User: The target is an HPt domain-containing protein from a Nitrospinaceae bacterium: MDLQDGKCNRQRIVVNIDPDLEELIPGYLGNRLKDIQNAQALLSTGDFESIQRMGHTMKGSGGGYGFDFISAIGLALEEDAKEKNVKNIQASLNSLCDFLERVQVVYK

The starting design is a 92-residue minibinder: SSAYEKLIATLKRRGMPPNVIRLIERLYERAGSEEGFIDVIEEIEKEHPNATSREFFNQLAKKAGDDEDFDDVSDEELDLLINLLKKLVRNR

How does it sit on the target?

Model: Mostly through helix 5. Binder E76 meets target Y28, N31, R32 and Y65, while binder D79, L80, N83 and K87 lie along target D20, L21, L24 and Y65. From helix 1, binder R14 reaches target D18 and G64. All structures and binding effects here are computed, with none tested by experiment.

User: If the binder carried R14->F, E76->R and D79->E, would binding get stronger? R14 and E76 form salt bridges with target D18 and R32, respectively, and D79 touches target L24.

Model: No, it is predicted to weaken greatly, so the starting design remains the current lead. No reliable pose emerges. Losing both bridges and placing a positive charge near target R32 could explain this, though the mutations cannot be judged separately.

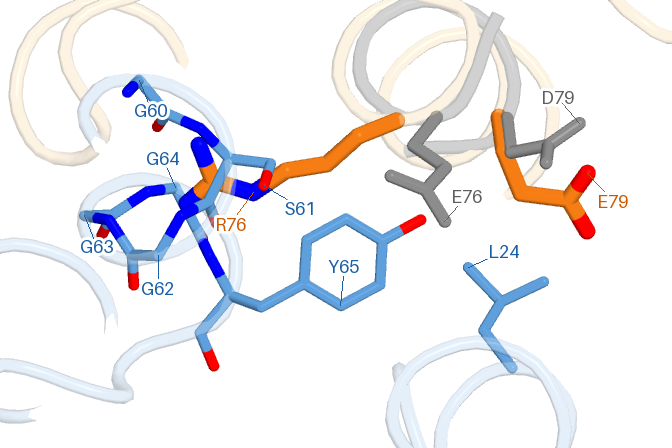
E76->R and D79->E are overlaid on the earlier pose, with old side chains gray, new ones orange, and target residues including L24, S61 and Y65 blue. Here and below, any dashes link polar atoms that lie close in one sampled model; some don't hold up in repeat predictions, and the text doesn't count them.

User: Does E76->D alone improve recognition of the target? Besides bridging to target R32, E76 rests against Y28 and hydrogen bonds to N31 and, through its own backbone, to Y65.

Model: Yes, predicted recognition improves greatly, and this mutant becomes the current lead. Aspartate keeps all those interactions, while binder D79 eases off target L24. The shorter acid may fit better in this background, but the contacts do not explain so large a gain.

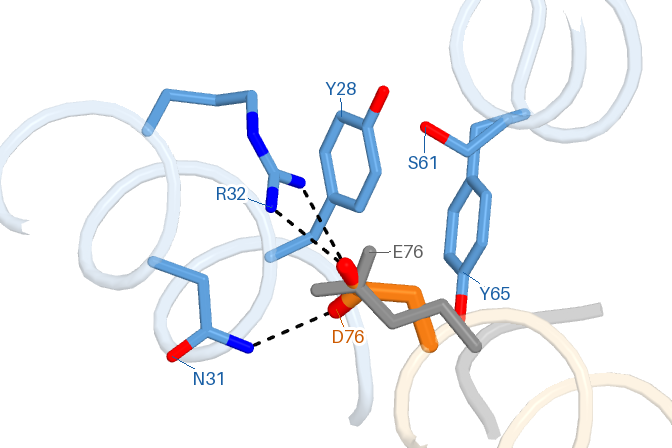
E76->D is shown with target Y28, N31, R32 and Y65.

User: What happens to binding with D76->N, D79->T and L80->D? D76 holds that polar network, D79 grazes target L24 and Y65, and L80 sits against target L21 and Y65.

Model: It likely drops sharply, and the modelled pose is uncertain. Plausibly, neutral asparagine gives up the salt bridge, while a charge at 80 suits its hydrophobic surroundings poorly.

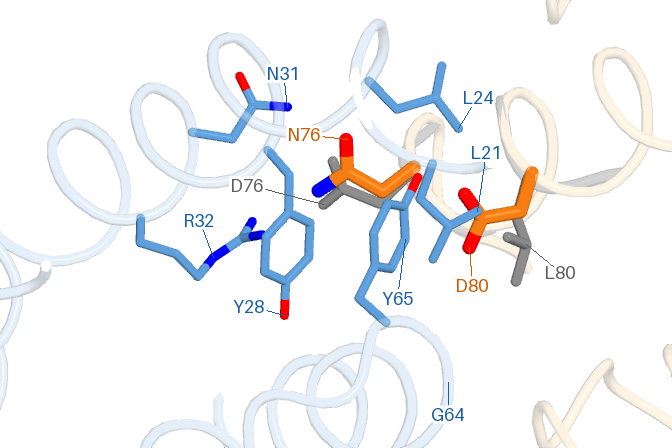
D76->N and L80->D are overlaid on the earlier pose beside target L21, R32 and Y65.

User: Would R14->L be a step backward? The arginine pairs with target D18, lies against G64 and hydrogen bonds to that glycine's backbone.

Model: Yes, predicted binding is much worse. Leucine still touches target G64 but makes neither polar interaction. The pose shifts, and binder L80 leaves target L21, a disturbance that may matter as much as the lost bridge.

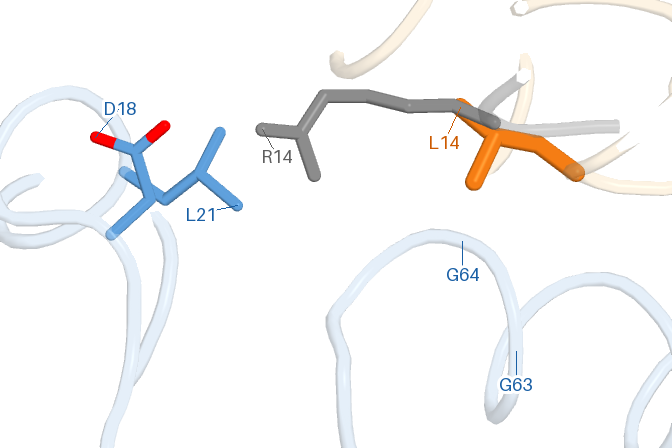
R14->L is shown with target D18, L21 and G64.

User: Would binding get stronger with D79->S? D79 only brushes target L24 and Y65.

Model: No, it is expected to stay about the same, and the mutation is not kept. Serine brushes the same residues, and binder L80 gains contact with target G64. This aspartate apparently contributes little.

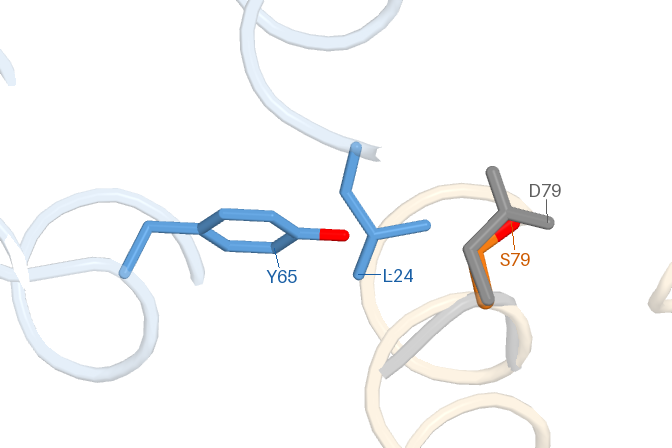
D79->S is shown beside target L24 and Y65.

User: Do R14->Q, L80->I and N83->V improve recognition? R14 engages target D18 and G64, L80 meets target L21 and Y65, and N83 touches target L24 and hydrogen bonds to the backbone of target D20.

Model: No, predicted recognition is essentially unaffected, so the current lead stays. Q14 keeps only target G64, and V83 only target L24. However, I80 adds target G64 and binder D79 regains target L24, so extra packing may offset the lost polar bonds.

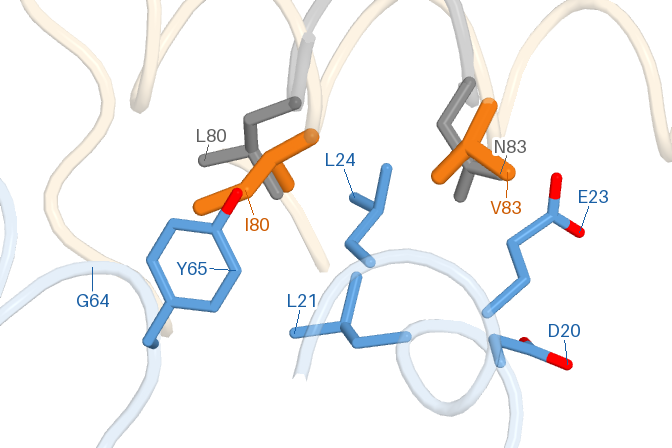
L80->I and N83->V are shown with target D20, L21, L24 and Y65.

User: What happens with D76->S, L80->E and K87->H? D76 pairs with target R32, L80 covers target L21 and Y65, and K87 leans on target D20.

Model: Binding is predicted to fall steeply, with no dependable pose. Again the acid at 76 disappears while a charge enters position 80, and either could be responsible. The histidine's effect is unresolved.

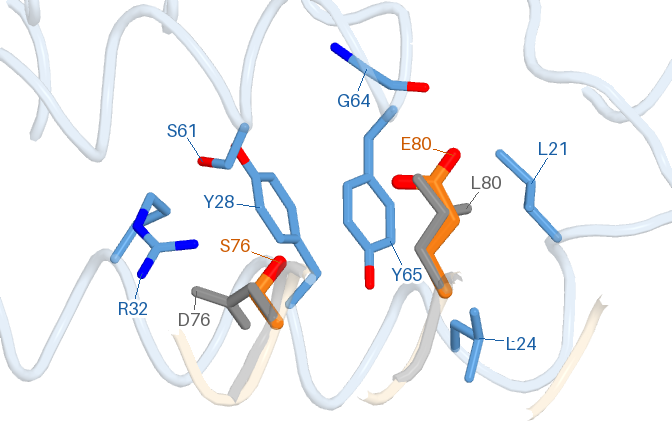
D76->S and L80->E are overlaid on the earlier pose near target L21, R32 and Y65.

User: Would S2->G, T10->S and L80->I be a step backward? S2, in a loop, and T10, in helix 1, have no lasting target contact, while L80 touches target L21 and Y65.

Model: No, they are a predicted step forward, giving a new current lead. I80 keeps both contacts and adds target G64. Binder D79 settles against target L24, and R14 gains target L21 but loses its hydrogen bond to G64. Isoleucine, branched near the backbone, may fit better beside that glycine, though the other mutations could help indirectly.

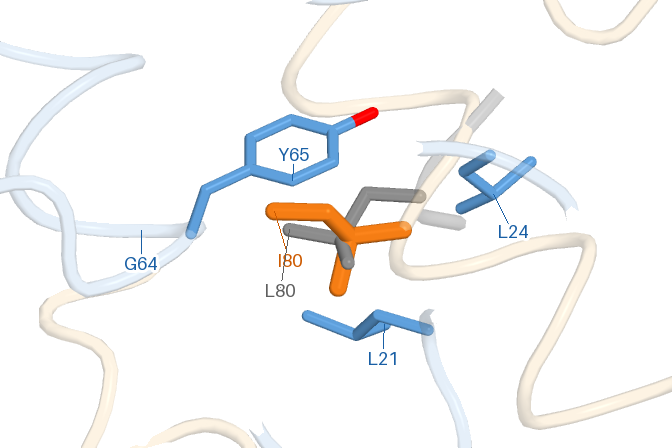
L80->I is shown with target L21, L24, G64 and Y65.

User: If the binder carried D76->E, I80->L and N83->T, would binding strengthen? D76 holds the network around target R32, I80 covers target L21, G64 and Y65, and N83 meets target D20 and L24.

Model: No, modelled binding stays about level, and the current lead stands. E76 and L80 preserve their predecessors' contacts, while T83 keeps only target L24. Binder R14 trades target L21 for hydrogen bonds to G64, and binder K87 loses a salt bridge with target E23. Gains and losses may cancel.

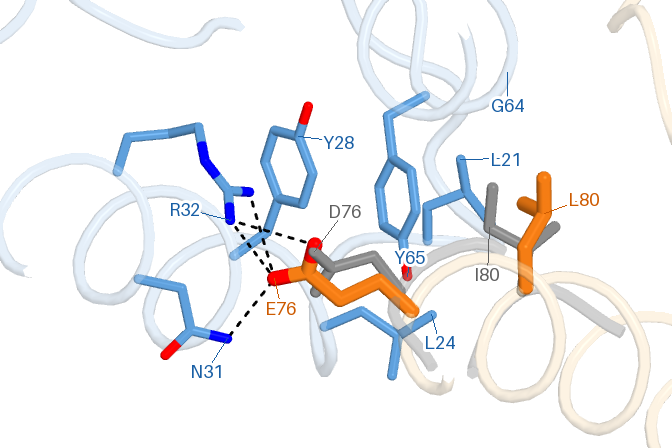
D76->E and I80->L are shown with target L21, Y28, R32 and Y65.

User: Do K6->R, D76->E and N83->T improve recognition? K6, in helix 1, has no stable target contact, and D76 and N83 have the partners just described.

Model: Yes, computed recognition improves, and this becomes the current lead. R6 stays off the interface, E76 keeps the network, T83 touches target L24, and binder R14 and K87 change as in the previous mutant. The two mutants differ only at 6 and 80, so the advantage presumably comes from I80, R6 or both. Evidently either acid can serve at 76.

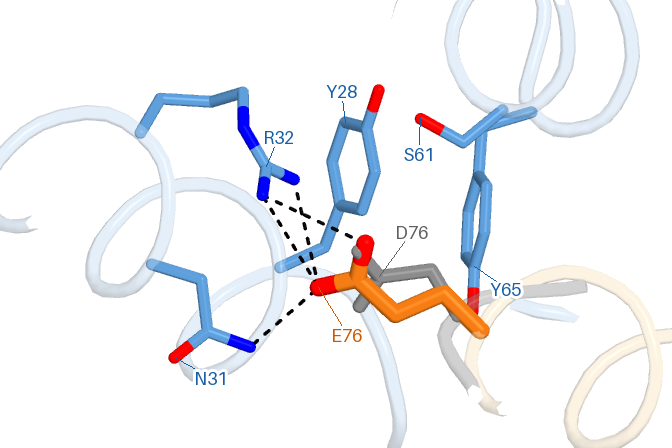
D76->E is shown with target Y28, N31, R32 and Y65.

User: What happens with S74->E, E76->G and E77->A? Loop residue S74 skims target T57, E76 holds its network, and E77, in helix 5, rests on target G60.

Model: Predicted binding goes far down. E74 contacts target T57, but G76 merely grazes target Y65 and A77 has no steady partner. Losing the network at 76 is the likeliest cause, and glycine may also loosen the helix.

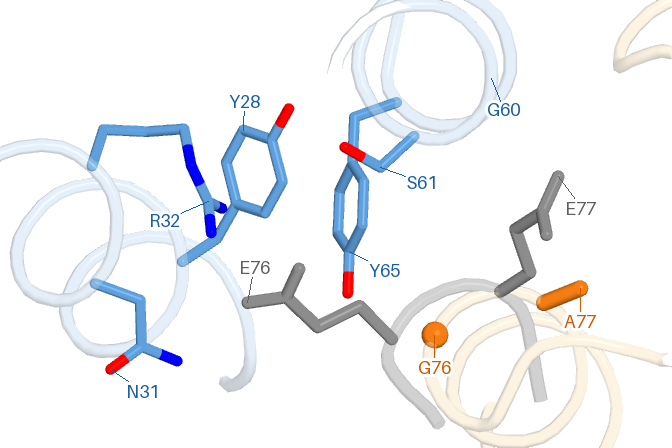
E76->G and E77->A are shown with target Y28, R32, G60 and Y65.

User: Would E76->T alone be a step backward? It replaces the residue contacting target Y28, N31, R32 and Y65.

Model: Yes, binding is predicted to worsen greatly. Threonine lies against target Y28, S61 and Y65, but the salt bridge and hydrogen bonds are gone. Although contacts also change elsewhere, this single mutation suggests that packing cannot replace the acid's polar interactions.

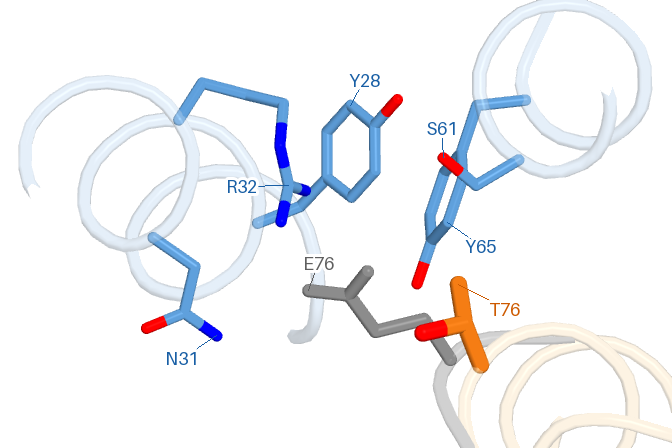
E76->T is shown with target Y28, N31, R32 and S61.

User: Would E76->D, D79->E and L84->K make binding stronger? E76 holds the same network, D79 touches target L24, and L84, in helix 5, touches target D20.

Model: No, it is expected to be much weaker. D76 now only rests against target Y28 and S61, while E79 keeps target L24. K84 meets target L21 and bridges to D18, which binder R14 lets go. Since aspartate held the network earlier, lysine competing for target D18 may be what unsettles the interface.

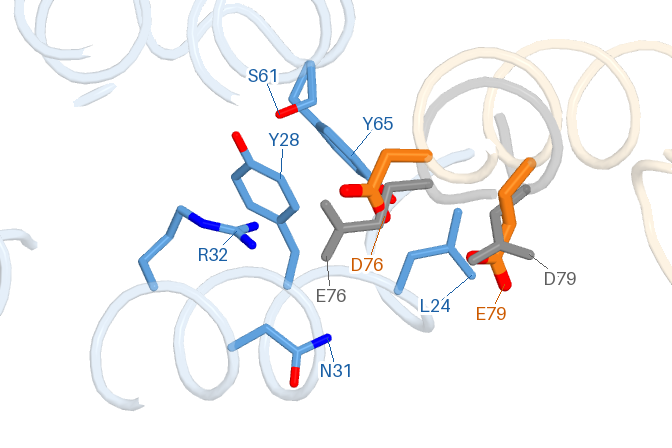
E76->D and D79->E are shown with target L24, Y28, R32 and S61.

User: Do E76->P, E77->D and L84->Y improve recognition? E76 pairs with target R32, while E77 and L84 touch target G60 and D20, respectively.

Model: No, predicted recognition is far worse. P76 retains target Y28 and Y65 but loses N31 and R32, and D77 hardly reaches target G60. Y84 hydrogen bonds to target D18, while binder R14 loses its bridge there. The two missing salt bridges probably outweigh the new contacts.

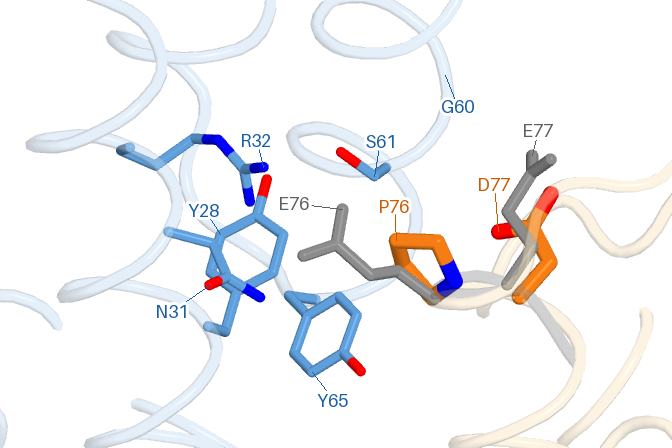
E76->P and E77->D are shown with target Y28, R32, G60 and Y65.

User: What happens to binding in the E77->Q mutant? E77 lies against target G60.

Model: It likely stays put in the predictions, and E77 is retained. Glutamine only skims target G60 and S61, suggesting that neither the charge nor close contact matters much here.

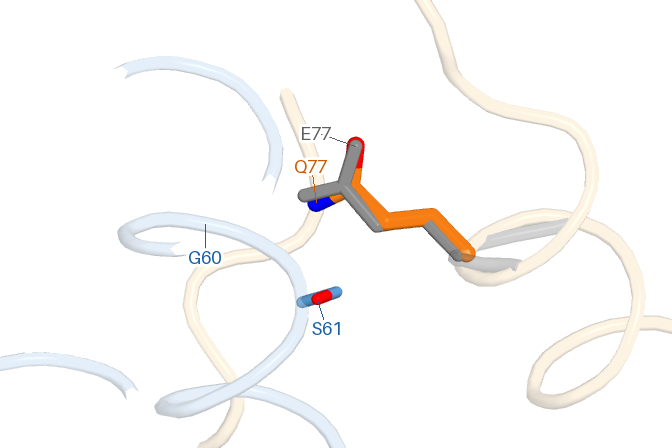
E77->Q is shown beside target G60 and S61.

User: Would I80->S be a step backward? In the current lead, I80 sits against target G64 and Y65.

Model: Yes, modelled binding worsens sharply. Serine touches target L21 and Y65 but not G64, and binder R14 loses its bridge to target D18 and part of its hold on G64. A bulky hydrophobic residue at 80 probably both covers this patch and helps keep R14 positioned.

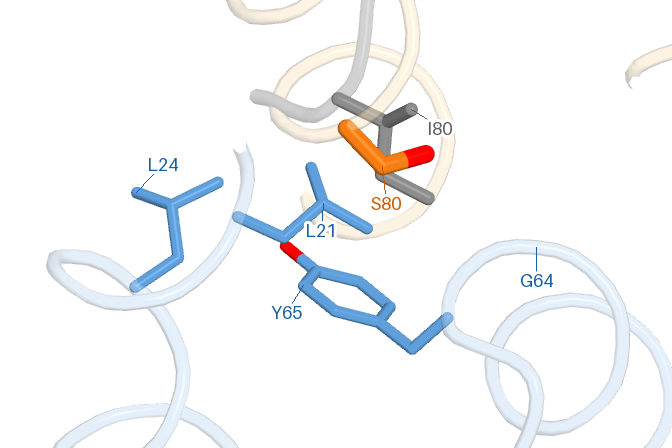
I80->S is shown with target L21, L24, G64 and Y65.

User: If the binder carried R14->T, E77->N and D79->E, would binding strengthen? R14 holds target D18 and G64, E77 touches target G60, and D79 touches target L24.

Model: No, it is predicted to weaken greatly. The binder shifts, with T14 meeting target Y65 and neither N77 nor E79 keeping a partner. Binder R13 takes over target D18, but E76 loses target Y28 and Y65, and I80 loses target G64. A substitute bridge apparently cannot make up for the displaced interface.

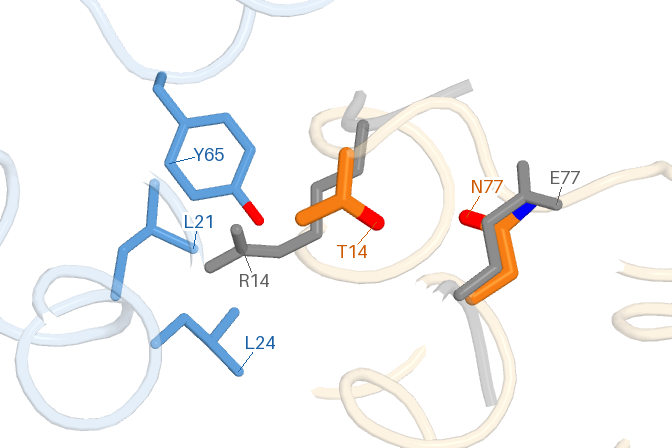
R14->T and E77->N are shown with target L21, L24 and Y65, with the earlier binder overlaid on the new pose.

User: Do R14->M, S74->A and E76->I improve recognition? R14 and E76 bridge to target D18 and R32, and S74 lightly touches target T57.

Model: No, computed recognition is much poorer, and no trustworthy pose emerges. Replacing both charged anchors with hydrophobic side chains is the probable cause.

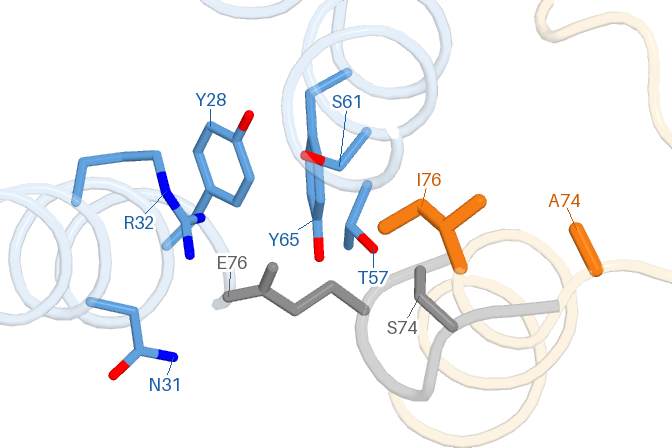
E76->I and S74->A are overlaid on the earlier pose near target Y28, R32, T57 and Y65.

User: Which design comes out best overall?

Model: The current lead, carrying S2->G, K6->R, T10->S, L80->I and N83->T, with position 76 back at glutamate. Its interface is modelled with confidence, and it is predicted to bind far better than the start.

Its sequence is: SGAYERLIASLKRRGMPPNVIRLIERLYERAGSEEGFIDVIEEIEKEHPNATSREFFNQLAKKAGDDEDFDDVSDEELDILITLLKKLVRNR

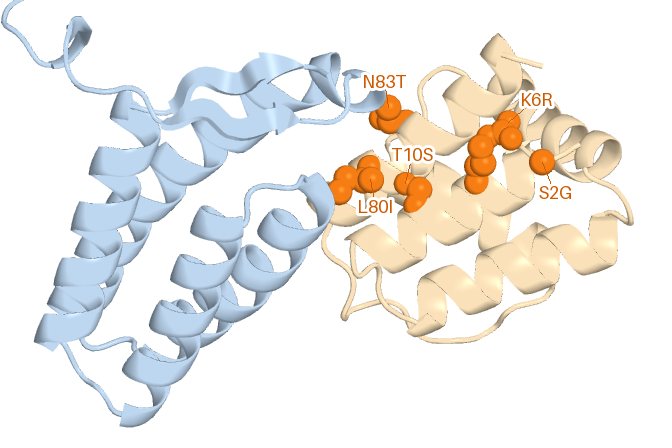
The whole final complex shows the target in pale blue, the binder in pale orange, and side chains that differ from the start as orange spheres.

User: What does this target want from a binder?

Model: The predictions favor an interface carried by binder positions 76, 80 and 14. Position 76 needs an acid, glutamate or aspartate depending on the background, to engage target R32 and N31 beside Y28 and Y65. Position 80 needs a bulky hydrophobic side chain against target G64 and Y65, with isoleucine perhaps ahead of leucine. At 14, arginine links target D18 and G64, although glutamine is tolerated alongside other mutations.

The edges are more forgiving: serine at 79 and glutamine at 77 change little, and asparagine, threonine and valine at 83 all reach target L24. The predictions argue against removing the acid at 76, making 80 small and polar or acidic, and putting leucine at 14. More tentatively, they disfavor side chains at 84 that compete with binder R14 for target D18.